Scientist: This site on a nucleoside deaminase from Allokutzneria mixes charged side chains, exposed backbone and small nonpolar patches. A binder has to cover the greasy parts while giving the polar groups partners in place of water.

The target sequence is: MENRDAVRMLDVALAEARAGRAEGGIPIGAALFGADGELLGQGRNRRVQDDDASMHAETSAFRAAGRQRTYRGTTMVTTLSPCWYCSGLVRQFGITGLVVGESRTFAGQHEWLAEAGIEVVLLDDARCRELMSEFISTQPLLWNEDIGVD

The starting design, a 94-residue minibinder, is: SEKERIQRELIELLRELIDLARNAKTEEEKRRLLKLRLRYIKLADEFNRRWGYPASSEELRRLAREFDRAFQEFLRRNKDNPEVYKQYAEIILE

Colleague: The structures and outcomes here are all computed predictions, and none is confirmed by experiment. Each step mutates the working design, the best binder so far.

Scientist: Does arginine 76 to tryptophan, with isoleucine 92 to valine, leave binding intact?

Colleague: No, it impairs predicted binding. Trp76 keeps arginine's contact with target Val149 and adds Asp150. The shorter Val92 still lies against target Arg104 and Thr105 and gains a backbone hydrogen bond to Arg104, but stops packing against Arg129. Either mutation could be responsible, and neither stays.

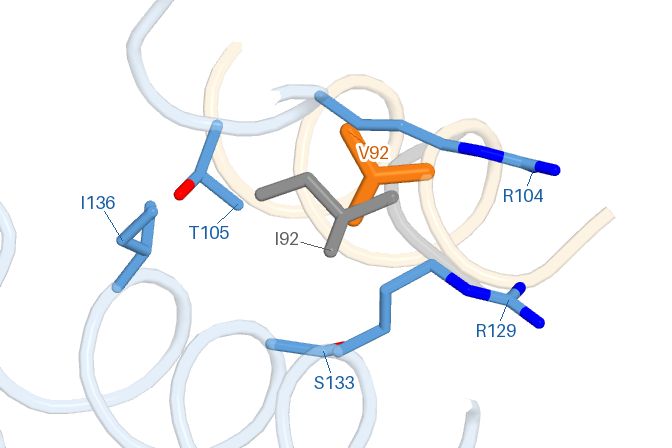
Isoleucine 92 to valine near target Arg104, Thr105 and Arg129, with the old side chain gray, the new one orange and target residues blue. In every panel, a dashed line is a polar contact in that particular model; a bond that most other predictions lack is treated as absent in the text.

Scientist: Is binding preserved, improved or reduced following arginine 37 to tyrosine and alanine 89 to histidine?

Colleague: Reduced, in the prediction. Arg37 hydrogen-bonds to the backbone of target Arg104, and Ala89 nestles against target Ser133 and Ser137. The variant sits differently, with Tyr37 bonding to target Arg44 and His89 meeting target Val12, so the original fit may not accommodate this pair.

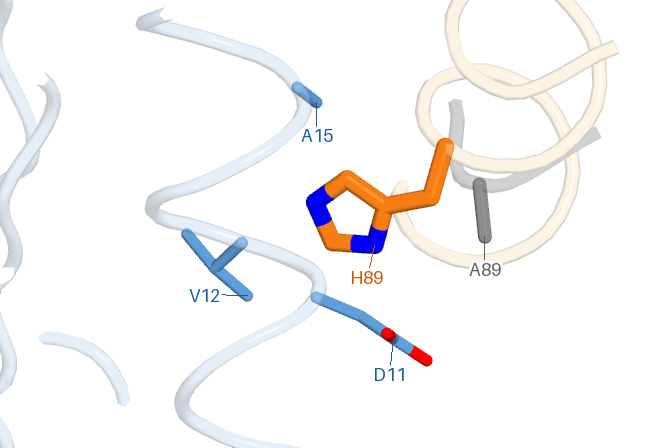
Alanine 89 to histidine, overlaid in the variant's pose near target Asp11, Val12 and Ala15.

Scientist: If the binder carried isoleucine 92 to glutamine and glutamate 94 to tryptophan, would binding get stronger?

Colleague: No, it is predicted to weaken greatly. Ile92 rests against target Arg104, Thr105 and Arg129, while the backbone of Glu94 bonds to Arg104. The variant cannot be placed reliably. Polar glutamine may pack poorly there, or the bulky tryptophan may interfere.

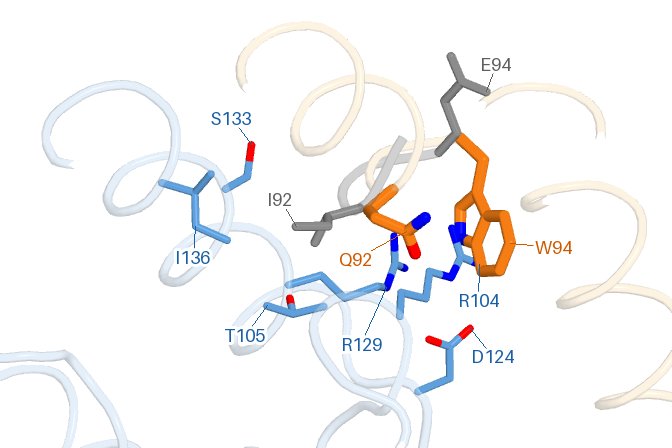
Isoleucine 92 to glutamine and glutamate 94 to tryptophan, overlaid on the earlier pose near target Arg104, Thr105 and Arg129.

Scientist: True or false: arginine 37 to phenylalanine makes the binder hold less tightly than the working design.

Colleague: True, far less tightly by prediction, with no dependable binding arrangement. Phenylalanine cannot donate arginine's hydrogen bond to the backbone of target Arg104. Tyrosine also features in a losing variant, suggesting that a rigid ring cannot replace this long, flexible donor.

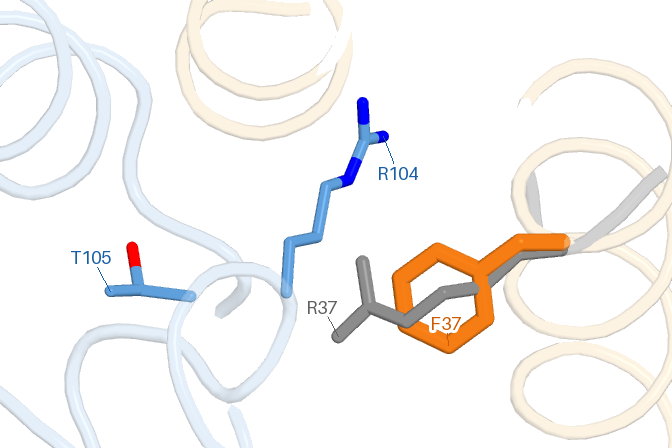
Arginine 37 to phenylalanine, overlaid on the earlier pose near target Arg104 and Thr105.

Scientist: Assess whether aspartate 68 to leucine, with lysine 79 to arginine, is likely to gain or lose affinity.

Colleague: Likely neither; predicted affinity holds. Asp68 only grazes target Ala107, and leucine brushes Phe106 and Gln109 as well. Either residue at 79 just reaches target Leu141 and Asn144. Binder Arg37 gains a bond to the backbone of target Thr105 without evident benefit, and the starting design remains the working design.

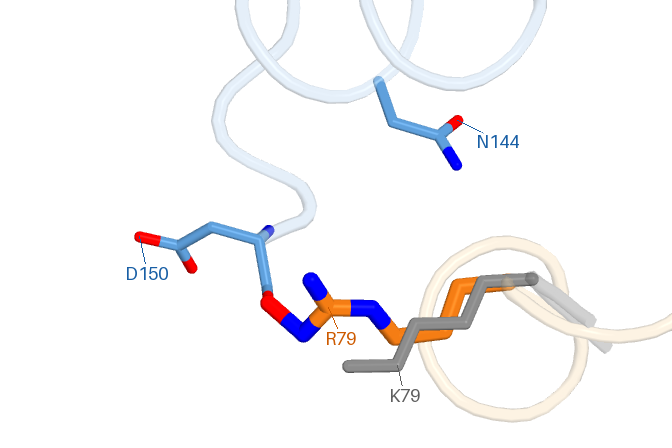
Lysine 79 to arginine near target Asn144 and Asp150.

Scientist: Does tyrosine 88 to leucine, with alanine 89 to threonine, leave binding intact?

Colleague: No, modelled binding suffers severely, and the binder's placement becomes uncertain. Tyr88 bonds to the backbone of target Thr105 and leans on Ile136, while Ala89 meets target Ser133 and Ser137. Losing the ring, enlarging its neighbor, or both could unseat the binder's fourth helix.

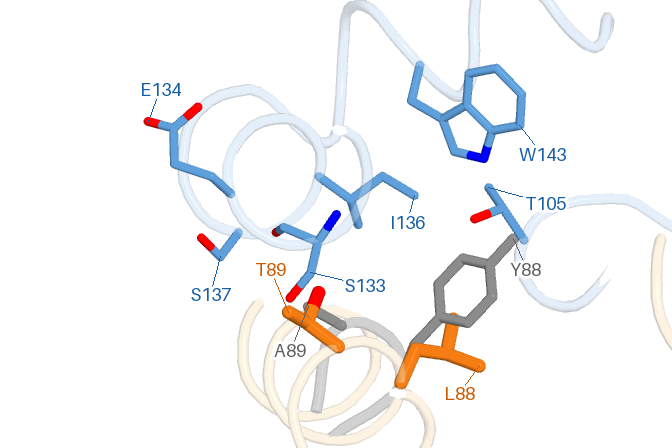
Tyrosine 88 to leucine and alanine 89 to threonine, overlaid on the earlier pose near target Thr105, Ser133, Ile136 and Ser137.

Scientist: Is binding preserved, improved or reduced following tyrosine 88 to phenylalanine?

Colleague: Improved, as computed. The ring gives up its hydrogen bond but now packs against both target Thr105 and Ile136. Packing against target Arg129 also passes from binder Ile92 to Leu93. Perhaps the hydroxyl's bond does not repay the cost of shedding water. Phe88 joins the working design.

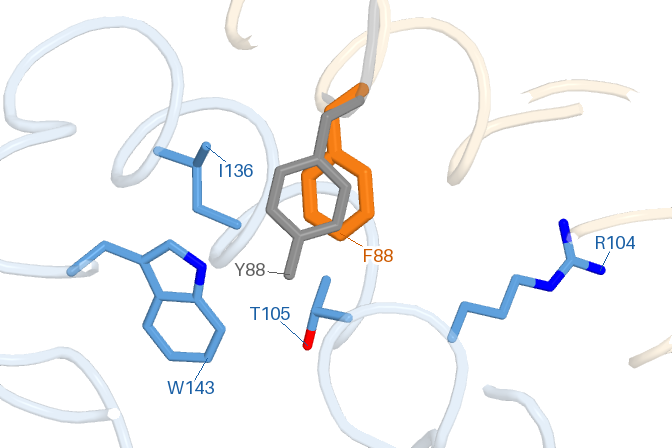
Tyrosine 88 to phenylalanine near target Thr105 and Ile136.

Scientist: Would arginine 61 to lysine and lysine 79 to glutamate make binding stronger?

Colleague: No, it is expected to weaken sharply, and no trustworthy pose emerges. Arg61 forms a salt bridge with target Glu115, and Lys79 lies at the edge of target Leu141, Asn144 and Asp150. Lysine conserves the charge at 61, whereas Glu79 brings a negative charge near Asp150, making repulsion a plausible cause.

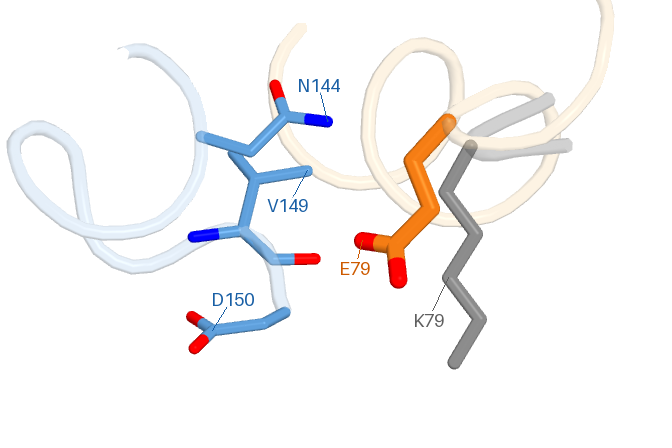
Lysine 79 to glutamate, overlaid on the earlier pose near target Asn144, Val149 and Asp150.

Scientist: True or false: alanine 89 to threonine alone loosens binding.

Colleague: True, and the predicted loss is large, leaving no reliable placement. Ala89 fits against target Ser133 and Ser137, with its backbone bonded to Ser133. Branched threonine probably crowds this close meeting of helices, which could also explain the earlier losses involving threonine or histidine here.

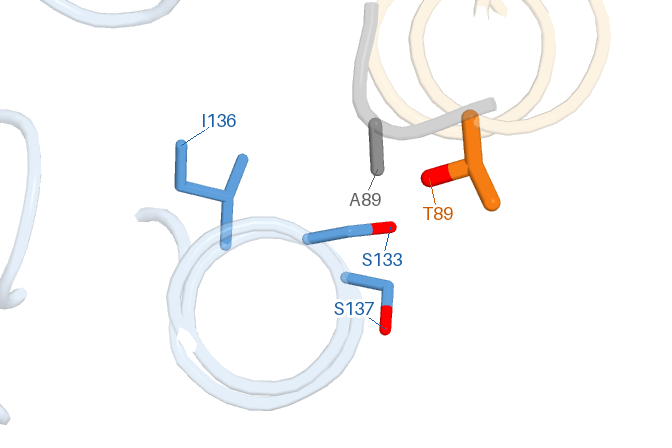
Alanine 89 to threonine, overlaid on the earlier pose near target Ser133, Ile136 and Ser137.

Scientist: Is aspartate 45 to leucine, with leucine 75 to tryptophan, likely to gain or lose affinity?

Colleague: Likely to lose a great deal, according to the prediction. Asp45 skims target Leu122, and Leu75 rests on target Val149. Tryptophan may be too large, or leucine ill suited to aspartate's surroundings, but without a credible pose the contacts cannot settle it.

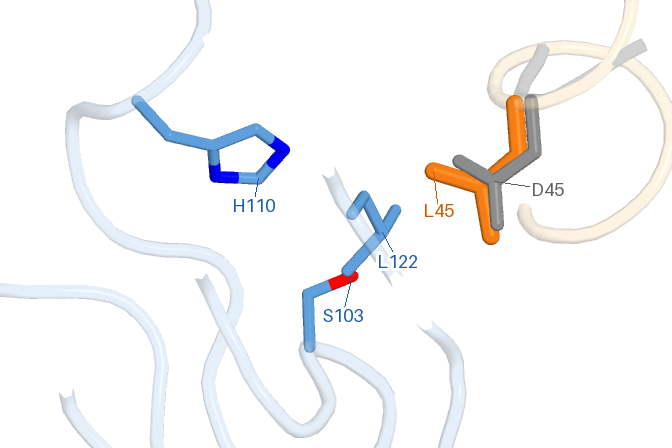
Aspartate 45 to leucine, overlaid on the earlier pose near target Ser103, His110 and Leu122.

Scientist: Does arginine 61 to lysine, with glutamine 72 to histidine, leave binding intact?

Colleague: Yes, and predicted binding improves. Lys61 keeps the salt bridge to target Glu115. Where Gln72 bonds to the backbone of target Ile147, His72 also bonds to that of Gly148 and lies against Val149. Binder Lys79 now engages target Asp150, while binder Tyr53 loses target Val120. Histidine's polar ring may suit this loop, though its effect is not isolated. Both mutations carry forward, and tolerance of Lys61 points to Glu79 in the earlier loss.

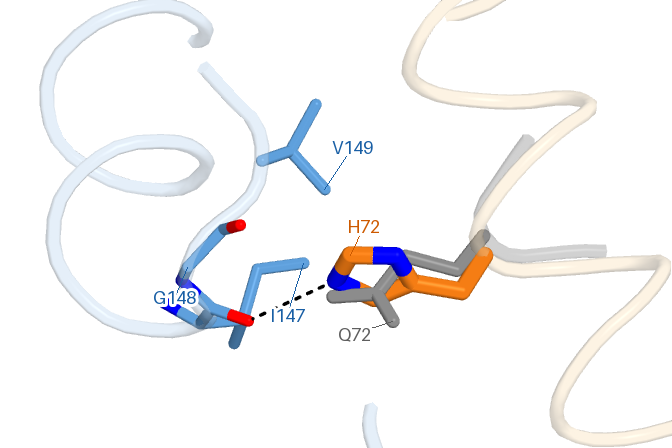
Glutamine 72 to histidine near target Ile147, Gly148 and Val149.

Scientist: Is binding preserved, improved or reduced following alanine 44 to lysine and asparagine 48 to histidine?

Colleague: Improved, in the model. Ala44 has no steady partner, but Lys44 reaches target Glu111, packing against it and forming a salt bridge. His48 only grazes that glutamate, giving up asparagine's hydrogen bond, and binder Tyr53 regains target Val120. The charge pair plausibly outweighs the lost bond, but the gain belongs to the mutations jointly, and both stay.

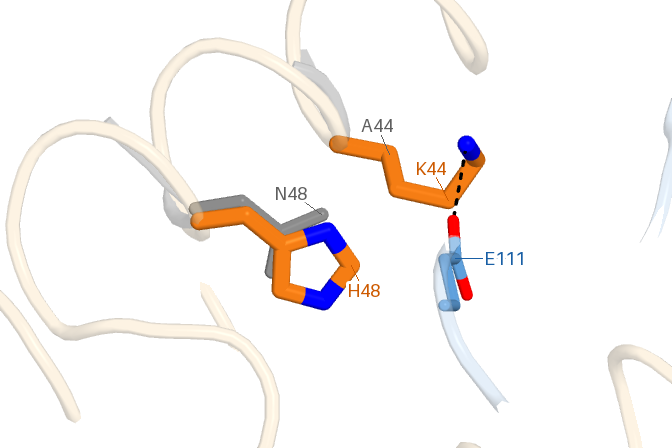
Alanine 44 to lysine and asparagine 48 to histidine near target Glu111.

Scientist: If the binder carried leucine 93 to asparagine and glutamate 94 to glutamine, would binding get stronger?

Colleague: No, predicted binding stays about the same. Leu93 contacts target Arg129, Glu130 and Ser133, with a backbone bond to Arg129. Asn93 trades these for a hydrogen bond to Ser133. Either residue at 94 hardly reaches target Arg104. Neither mutation is kept.

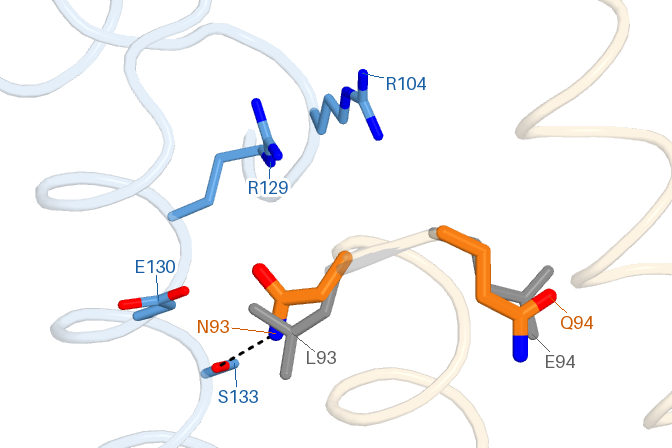
Leucine 93 to asparagine and glutamate 94 to glutamine near target Arg104, Arg129, Glu130 and Ser133.

Scientist: True or false: leucine 93 to asparagine alone binds less tightly than the working design.

Colleague: False; computed binding is roughly equal. Asn93 makes the same trade. Binder Leu75, Tyr85 and Phe88 pick up target Trp143, while binder Ala89 loses its backbone bond to target Ser133. These shifts may cancel, and Leu93 remains.

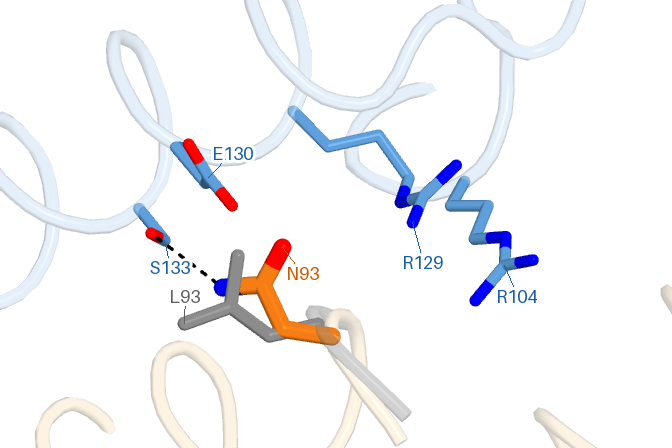
Leucine 93 to asparagine near target Arg129, Glu130 and Ser133.

Scientist: Assess whether proline 54 to lysine, with lysine 79 to serine, is likely to gain or lose affinity.

Colleague: Likely neither; modelled affinity holds. Lys54 lies against target Glu115, which proline only brushes. Ser79 gives up lysine's packing and backbone bond with target Asp150, merely skirting Leu141 and Asn144. A gain in one binder loop may offset a loss in the other, and the working design stands.

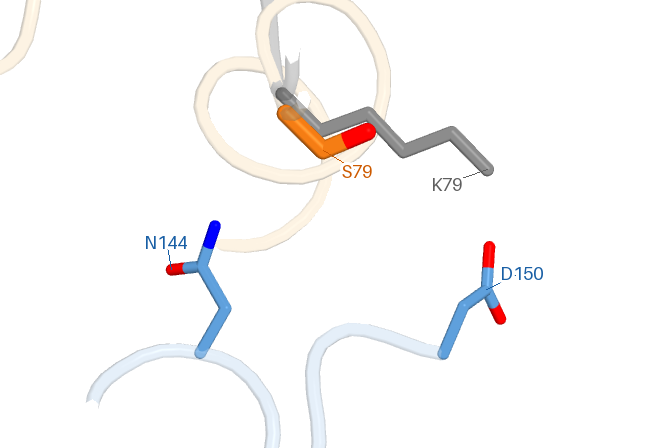
Lysine 79 to serine near target Asn144 and Asp150.

Scientist: Which design is best overall?

Colleague: The one carrying Lys44, His48, Lys61, His72 and Phe88. It is predicted to bind far better than the start, with a confidently modelled interface.

Its sequence is: SEKERIQRELIELLRELIDLARNAKTEEEKRRLLKLRLRYIKLKDEFHRRWGYPASSEELKRLAREFDRAFHEFLRRNKDNPEVYKQFAEIILE

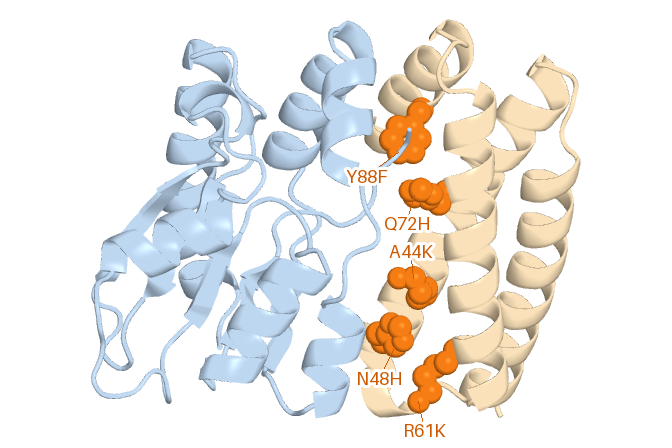
The final complex, with the target pale blue, the binder pale orange and the side chains that differ from the start as orange spheres.

Scientist: What does this target want from a binder?

Colleague: The predictions favor a snug fourth helix, with a nonpolar ring at 88 against target Thr105 and Ile136, small alanine at 89 against Ser133 and Ser137, and isoleucine at 92 against Arg104. They favor arginine at 37 for the target's Arg104 backbone, and positive side chains at 44 and 61 for its Glu111 and Glu115. Histidine at 72 and leucine at 75 suit the target loop around Val149, while positions 54, 68 and 93 appear more forgiving.

They disfavor phenylalanine at 37 and threonine at 89. Less certainly, since these come only in pairs, they also discourage a negative charge at 79, a shorter or polar residue at 92, and tryptophan at 75, 76 or 94.